Designing a minibinder against a Nocardiopsis inositol monophosphatase family protein

The target is an inositol monophosphatase family protein from Nocardiopsis.

Target sequence: MTGSATGTAGAHPLAEAMAAAVVEVGGLLREWRSDADARSGAWEGSQFKARADAMAHRALSERLTAIDGRIPVVSEEDPESLRGERPHRYWLIDPVDGTASYVHGFPGYVTQVALVDGGRPEAAAVFAPETATLYTAVRGRGAHGRVE

Starting binder sequence: QKESFSFSEFFFILSVFKQTLKVREENGSNISFDDFKKIAEEELKKRGFPPDSLSDEKKKELFDFVN

A model of the two together, with the target as the first chain:
Amino acid sequence: MTGSATGTAGAHPLAEAMAAAVVEVGGLLREWRSDADARSGAWEGSQFKARADAMAHRALSERLTAIDGRIPVVSEEDPESLRGERPHRYWLIDPVDGTASYVHGFPGYVTQVALVDGGRPEAAAVFAPETATLYTAVRGRGAHGRVE
Amino acid sequence: QKESFSFSEFFFILSVFKQTLKVREENGSNISFDDFKKIAEEELKKRGFPPDSLSDEKKKELFDFVN
């Protein structure tokens, strides 16, 4: 893409790719939710939420690694990623935020990712699958919302 | 100005984005920091947090990040 020369804040080189990743994983979450076996098969309270979170974590991590394999993924769904020294630059993900809403059929869950550099967010993408709303932010460019 | 954001603070941005965009559309103009602050404090309250659980410095940095 050749949009990097167009604005004072500039296009962030990873922003479109990370946005595409959360949209795709959000779509998977919505599909998994429609599958009666997936929704009712392993109903153990937090274990069921852990399975949906773990599946989305894996799907999102694979996509983010494909964008740039040098940037580590940090996630509450991967306790090992939280133990060592925090990297200077990393993906911070919450693959399913609002797991209670997801499990109970409410529409308020999201898939989200931030690119963190030096302890501050550099870019973010958040997707709400049930309303197909994508929110993005890039430092210096502000936040934007659109329906996919 | 160089404050680290926690993961909880980042999740909070989604709620504020929706309300901020709604207010901008209804008013036909950009919102002020005072209006952003009211939105953010209402969203904190909805989640059971005191309105001062984010410092004004963090609210301002978040406003600049999302605005």

Every structure and every effect on binding described here is computed, and none is measured.

1. We begin with E3N, E61R and F65Y, which together are predicted to impair binding severely. In the starting design, the incumbent, binder Glu61 forms a salt bridge with target Arg120, and binder Phe65 lies against target Pro121, Glu122 and Ala137 through Arg139. Binder Glu3 hardly reaches the target. The variant cannot be placed reliably. An arginine facing an arginine may be repelled, but we cannot separate that from the other substitutions.

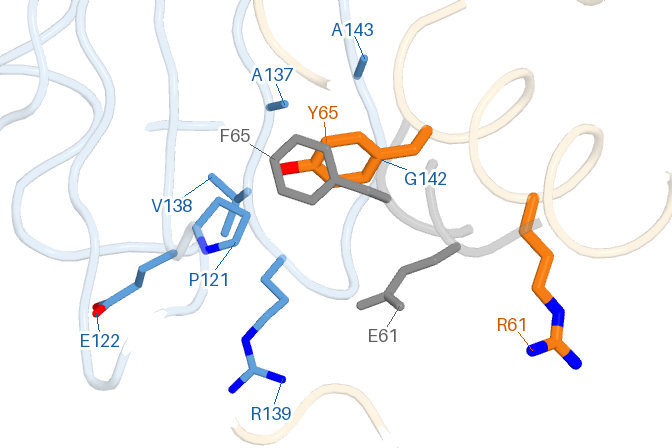
F65Y and E61R near target Pro121, Glu122 and Ala137 through Arg139, with old side chains gray, new ones orange and target residues blue. In every panel, a dashed line is a polar contact in that particular model; the description keeps to bonds found in a majority of the models.

2. Next come K2M, F11V, F17V and K18E, and the prediction is impaired binding. In the incumbent's first helix, Phe17 covers target Tyr135, Ala137 and Ala143, and Lys18 also leans on that tyrosine. Binder Lys2 and Phe11 make little or no contact. Shrinking one side chain and reversing its neighbor's charge could disturb this patch, though the variant's position is too uncertain to tell.

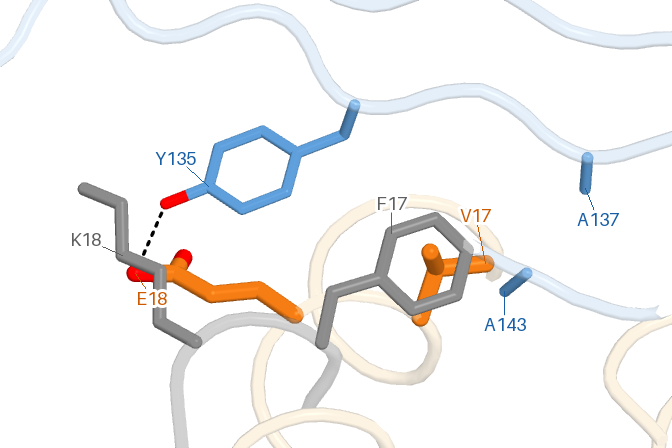
F17V and K18E beside target Tyr135, Ala137 and Ala143.

3. E61M, on its own, leaves predicted binding about where it was. The methionine, in the binder's third helix, still rests against target Arg120 but cannot form the salt bridge. That charge pair therefore seems dispensable here, at least when a flexible side chain maintains the contact. The incumbent stays.

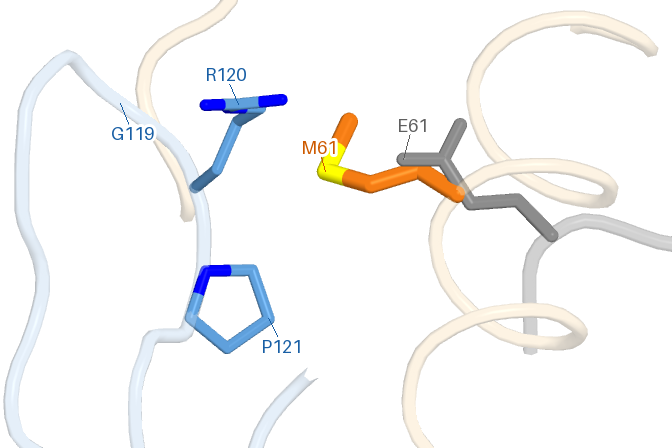
E61M with target Gly119, Arg120 and Pro121.

4. With F11K, the prediction again shows no real change. Binder Phe11 only grazes target Gln112, whereas the lysine forms a salt bridge with target Glu76, and binder Phe5 and Phe10 pick up hydrophobic contacts. The added contacts bring no net gain, perhaps because pairing charges means giving up favorable interactions with water. We keep the incumbent.

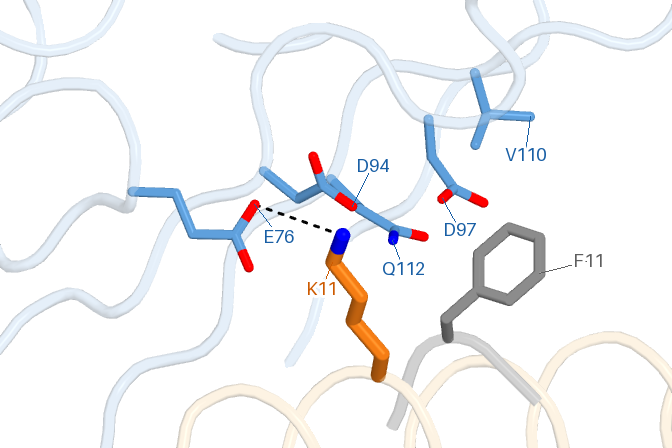
F11K among target Glu76, Asp94, Asp97, Val110 and Gln112.

5. Combining F11Y, F17V, L21I and F65M makes no appreciable difference to predicted binding. The binder does shift on the target. Its Tyr11 hydrogen-bonds to target Asp94, and its Ile21 extends from target Tyr135 to Ala143 through Gly145. Binder Met65 gains a backbone hydrogen bond with target Gly142, while binder Val17 retains only target Ala137. Gains and losses may cancel, and nothing is carried forward.

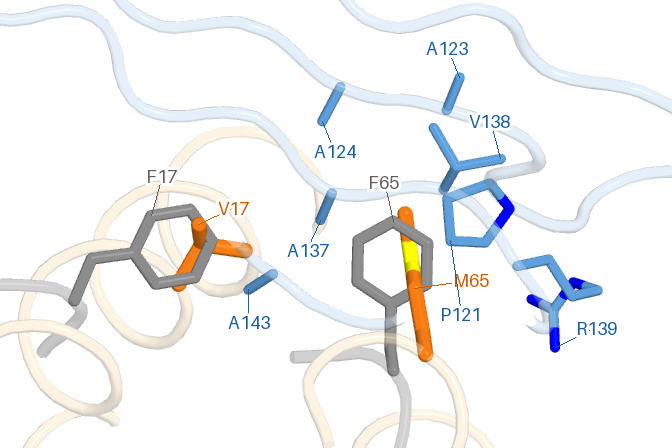
F65M and F17V near target Pro121, Ala123, Ala124, Ala137 through Arg139, and Ala143.

6. S4N, F11L, L21S and V66L are predicted to impair binding. In the incumbent, Ser4 and Phe11 only brush the target, but Leu21 packs against target Tyr135, and Val66 meets target Ala143 through both packing and a backbone hydrogen bond. A polar serine may suit the aromatic ring poorly, or the longer leucine may disturb the backbone pairing. With no trustworthy placement for the variant, both remain guesses.

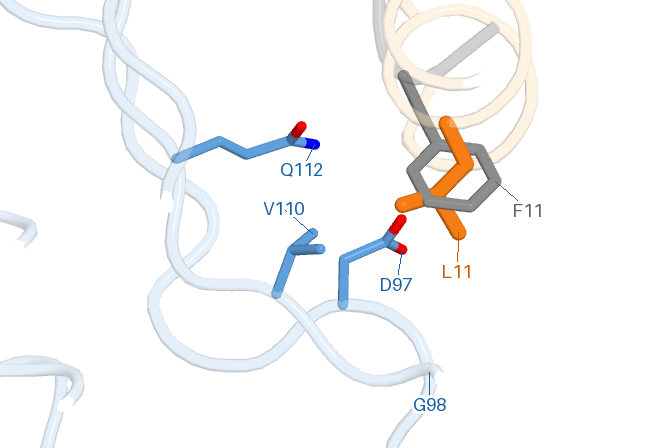
F11L, with the variant laid onto the earlier design's pose, near target Asp97, Gly98, Val110 and Gln112.

7. For F17L alone, predicted binding holds steady. The leucine reaches the same target residues as the phenylalanine: Tyr135, Ala137 and Ala143. This suggests that the patch needs no aromatic ring from the binder and is served equally well by an aliphatic side chain. The incumbent is unchanged.

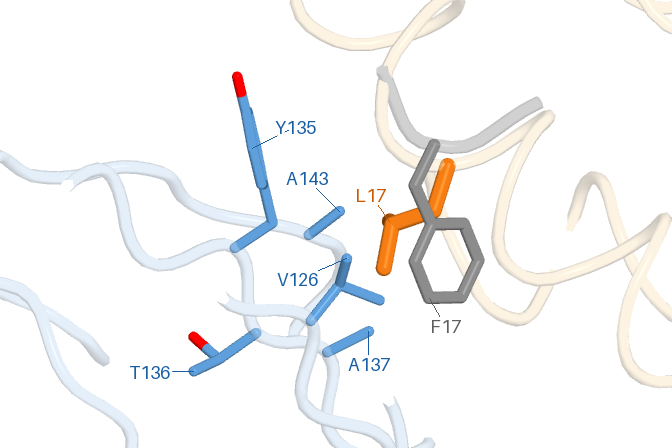
F17L, with the old binder laid onto the new pose, beside target Val126, Tyr135 through Ala137, and Ala143.

8. The substitution E25M is predicted to improve binding. Glu25, in the binder's first helix, has no lasting contact with the target. Methionine settles against target Thr133, Tyr135 and Gly145, and binder Lys18 now touches target Val126. A flexible, nonpolar side chain can plausibly cover these strand residues where a carboxylate would rather stay in water. This variant becomes the incumbent.

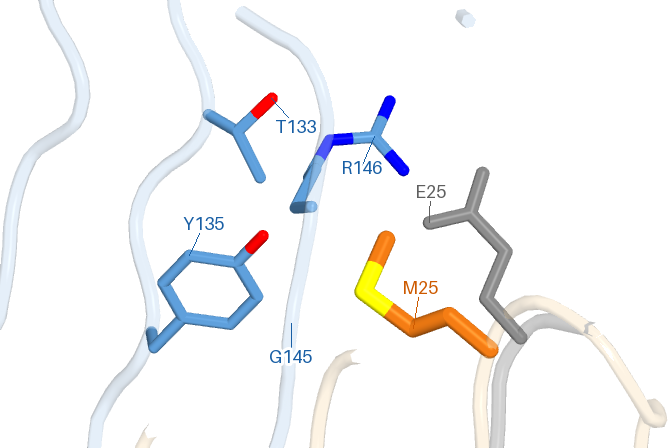
E25M, with the old binder laid onto the new pose, near target Thr133, Tyr135, Gly145 and Arg146.

9. F10L also improves binding in the prediction. In the incumbent, Phe10 spreads across target Leu92, Val116 and Gly119 through Pro121. Leucine keeps only the hydrophobic strand residues, Leu92 and Val116, while binder Phe5 gains contact with target Arg120. The smaller side chain may fit better and leave room for the neighboring binder loop. We carry Leu10 forward.

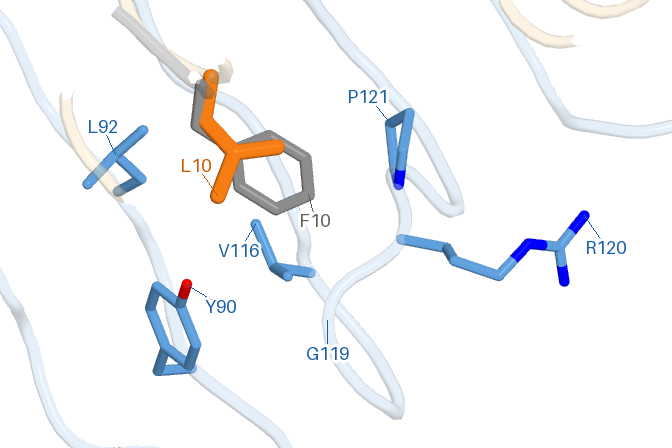
F10L among target Tyr90, Leu92, Val116 and Gly119 through Pro121.

10. Now take S4E, whose predicted effect on binding is negligible. Ser4, in the binder's opening loop, skims target Gly118 and Gly119, and glutamate lies more fully against them. Glycines offer no side chain to pair with its charge, which may be why the closer contact earns nothing. Ser4 stays.

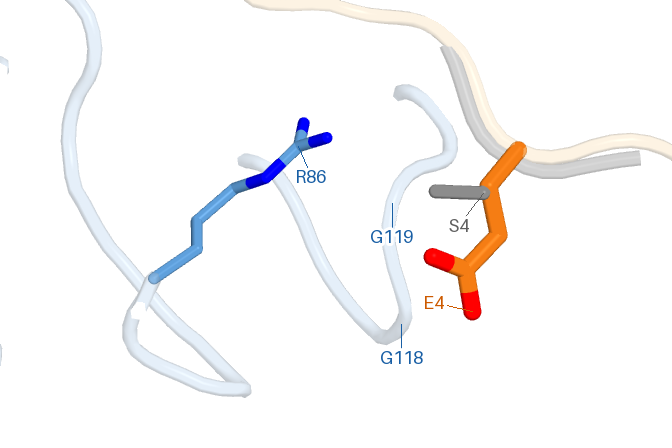
S4E near target Arg86, Gly118 and Gly119.

11. When F7I, L10M, R24Y and E61L come together, predicted binding is impaired. Binder Ile7 loses target Leu82, and binder Met10 trades target Leu92 for Pro121. Binder Tyr24 gives up the arginine's hydrogen bond to the backbone of target Ala143, and binder Leu61 scarcely reaches target Arg120, with the salt bridge gone. A new salt bridge from binder Lys18 to target Asp97 apparently does not compensate. No single loss can be blamed, and the incumbent stands.

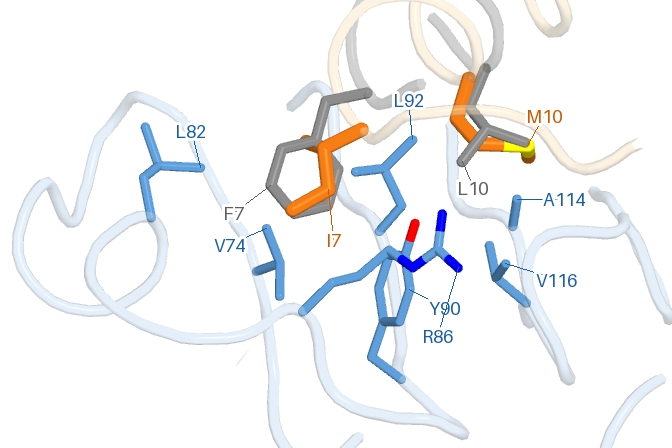
F7I and L10M among target Val74, Leu82, Arg86, Tyr90, Leu92, Ala114 and Val116.

12. The set F7P, I13M, F17V and E61D yields a predicted improvement in binding. Binder Met13 reaches target Pro121, where isoleucine made no steady contact, and binder Asp61 pairs with target Arg139 as well as Arg120. Meanwhile, binder Pro7 keeps only target Leu82 and Arg86, binder Val17 keeps only target Ala137, and binder Met25 slips off target Tyr135 and Gly145. The new packing and charge pairing may outweigh these losses, but the credit is shared. All four substitutions enter the incumbent.

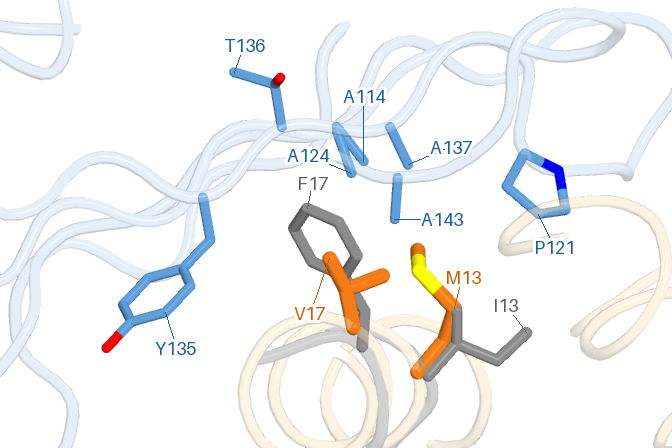
F17V and I13M near target Ala114, Pro121, Ala124, Tyr135 through Ala137, and Ala143.

13. F5H, K18L and D61W are predicted to impair binding by a wide margin. Binder Phe5 has a backbone hydrogen bond with target Gly119 and packs against Arg120 and Pro121. Histidine loses these interactions, bonding through its backbone to target Arg86. Binder Trp61 touches target Arg120 and Pro121 but forfeits the salt bridges, and binder Leu10 loses target Val116 and Pro121. Although binder Leu18 adds target Val110, the disruption around the target's Gly119 loop probably dominates. We discard the variant.

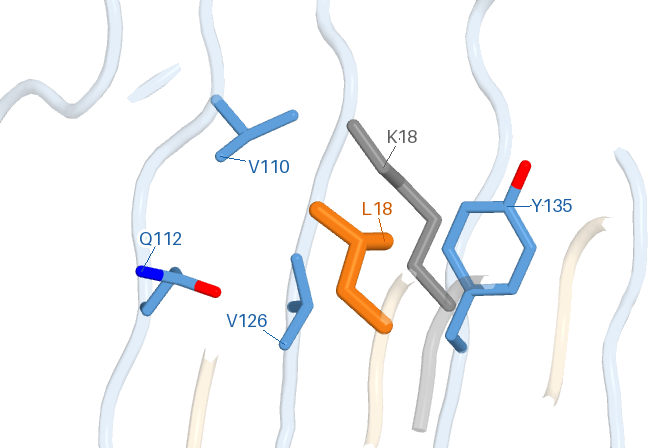
K18L beside target Val110, Gln112, Val126 and Tyr135.

14. Predicted binding is essentially unmoved by E3D. The binder's glutamate only just reaches target Arg120, and the aspartate only just reaches target Gly119. Shortening an acidic side chain at the fringe of the interface changes little, so Glu3 remains.

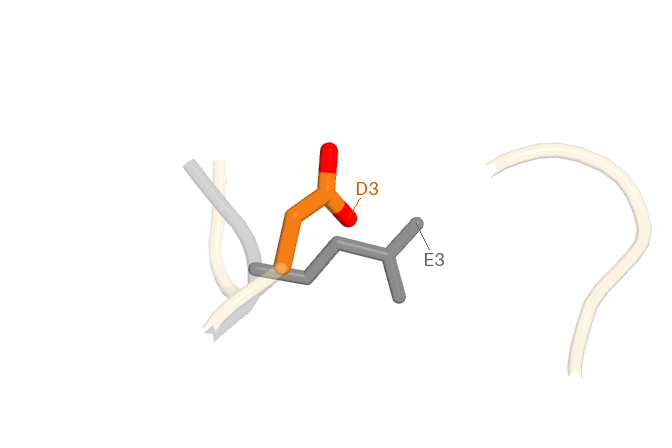
E3D, with no target residue close enough to be drawn.

15. With F11V, L21A and N67T, binding is predicted to improve. Binder Val11 keeps target Asp94 but releases Glu76 and Leu92. Binder Ala21 retains the leucine's partners, target Tyr135, Ala143 and His144, and binder Thr67 stays marginal. Binder Val17 gains target Ala124 and Thr136, and binder Thr20 gains target Ala143, although binder Pro7 and Leu10 shed some contact. Smaller side chains may let the helix sit closer to the strands, though no substitution is isolated. This is the new incumbent.

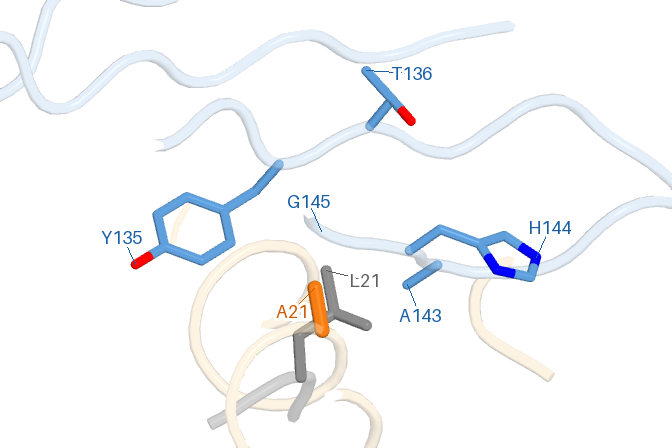
L21A against target Tyr135, Thr136 and Ala143 through Gly145.

16. F5M has little effect on predicted binding. Methionine preserves the backbone hydrogen bond with target Gly119 and the packing against Pro121. It loses target Arg120, and binder Val17 loses target Thr136. The ring seems optional as long as the backbone bond and the proline contact survive. We keep Phe5.

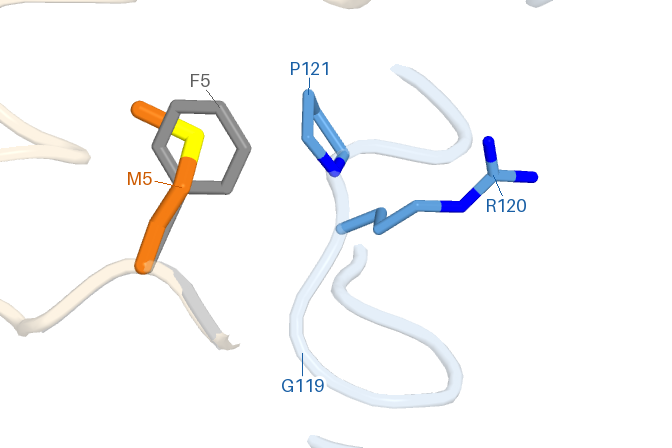
F5M with target Gly119, Arg120 and Pro121.

17. S4E returns on the present incumbent, and the prediction is neither better nor worse binding. The binder's glutamate rests on target Gly119, where serine only brushed Gly118 and Gly119. As before, it forms no salt bridge, and we do not adopt it.

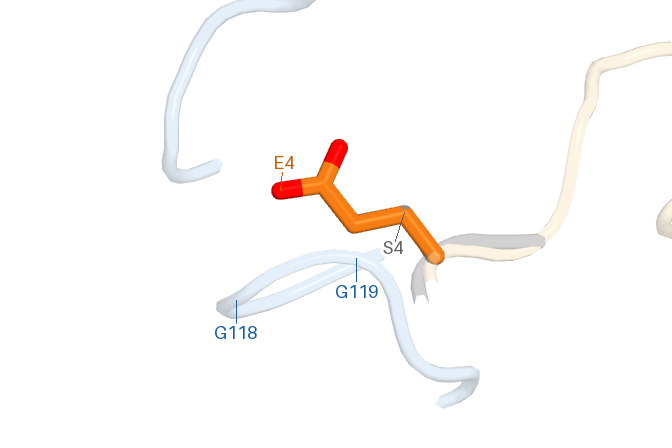
S4E beside target Gly118 and Gly119.

18. Together, F5L, R24K and M25E leave predicted binding roughly level. Binder Leu5 keeps the backbone bond to target Gly119 and the contact with Pro121. Binder Lys24 still hydrogen-bonds to the backbone of target Ala143, though it leaves His144. Binder Glu25 loses all of methionine's packing. The contacts do not explain why undoing an earlier gain costs so little, so methionine's benefit may depend on its surroundings. The incumbent holds.

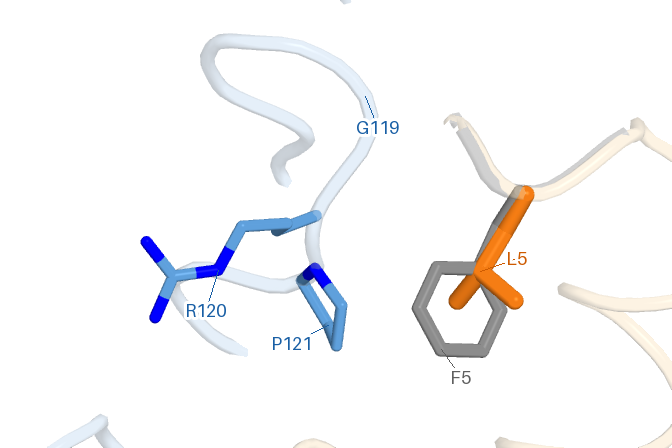
F5L near target Gly119, Arg120 and Pro121.

19. F33Y produces no meaningful change in predicted binding. This position lies in the binder's second helix, and neither ring makes steady contact with the target. The added hydroxyl has no target partner, and Phe33 stays.

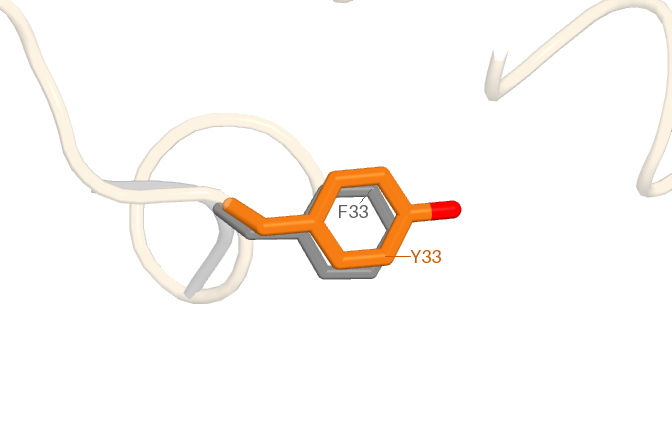
F33Y, with no target residue near enough to be shown.

The best design overall is variant 15, which carries F7P, F10L, F11V, I13M, F17V, L21A, E25M, E61D and N67T. It is predicted to bind far better than the starting design, and its interface is modelled with confidence.

Final binder sequence: QKESFSPSELVFMLSVVKQTAKVRMENGSNISFDDFKKIAEEELKKRGFPPDSLSDEKKKDLFDFVT

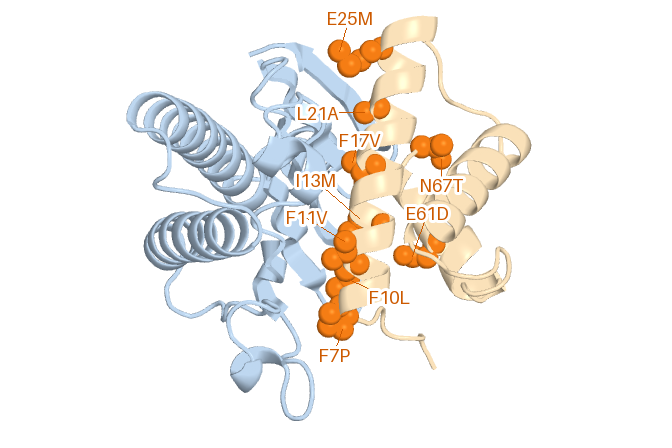
The whole final complex, with the target pale blue, the binder pale orange and the side chains that differ from the start as orange spheres.

So what does this target want? The predictions favor a helix that lays modest, mostly nonpolar side chains across its strands. Binder Leu10 sits on target Tyr90, Leu92 and Val116, and leucine does better there than phenylalanine. Binder Met13 covers target Pro121, and binder Leu14 covers target Gln112, Ala124 and Val126. Small residues suffice at binder positions 11, 17 and 21, although their benefit appears only in combination. Binder Lys18, Ala21, Lys22 and Met25 surround target Tyr135, with methionine helpful in one setting and apparently dispensable in another.

Around that core, the predictions favor keeping the backbone hydrogen bonds from binder position 5 to target Gly119 and from binder Val66 to target Ala143. Position 5 accepts phenylalanine, methionine or leucine, and position 24 can reach the target's Ala143 backbone with arginine or lysine. Binder Phe65 supplies broad hydrophobic packing from target Pro121 across to Arg139. Binder Asp61 pairs with target Arg120 and Arg139, though methionine can stand in for the original glutamate, and binder Arg47 pairs with target Asp97.

The predictions argue for caution with arginine, tryptophan or leucine at binder position 61, histidine at 5, serine at 21, tyrosine at 24 and replacements for Lys18. Each appears only in unfavorable combinations, so none is individually shown to be harmful. The substitutions tried alone at peripheral positions 3, 4 and 33 offer no predicted gain.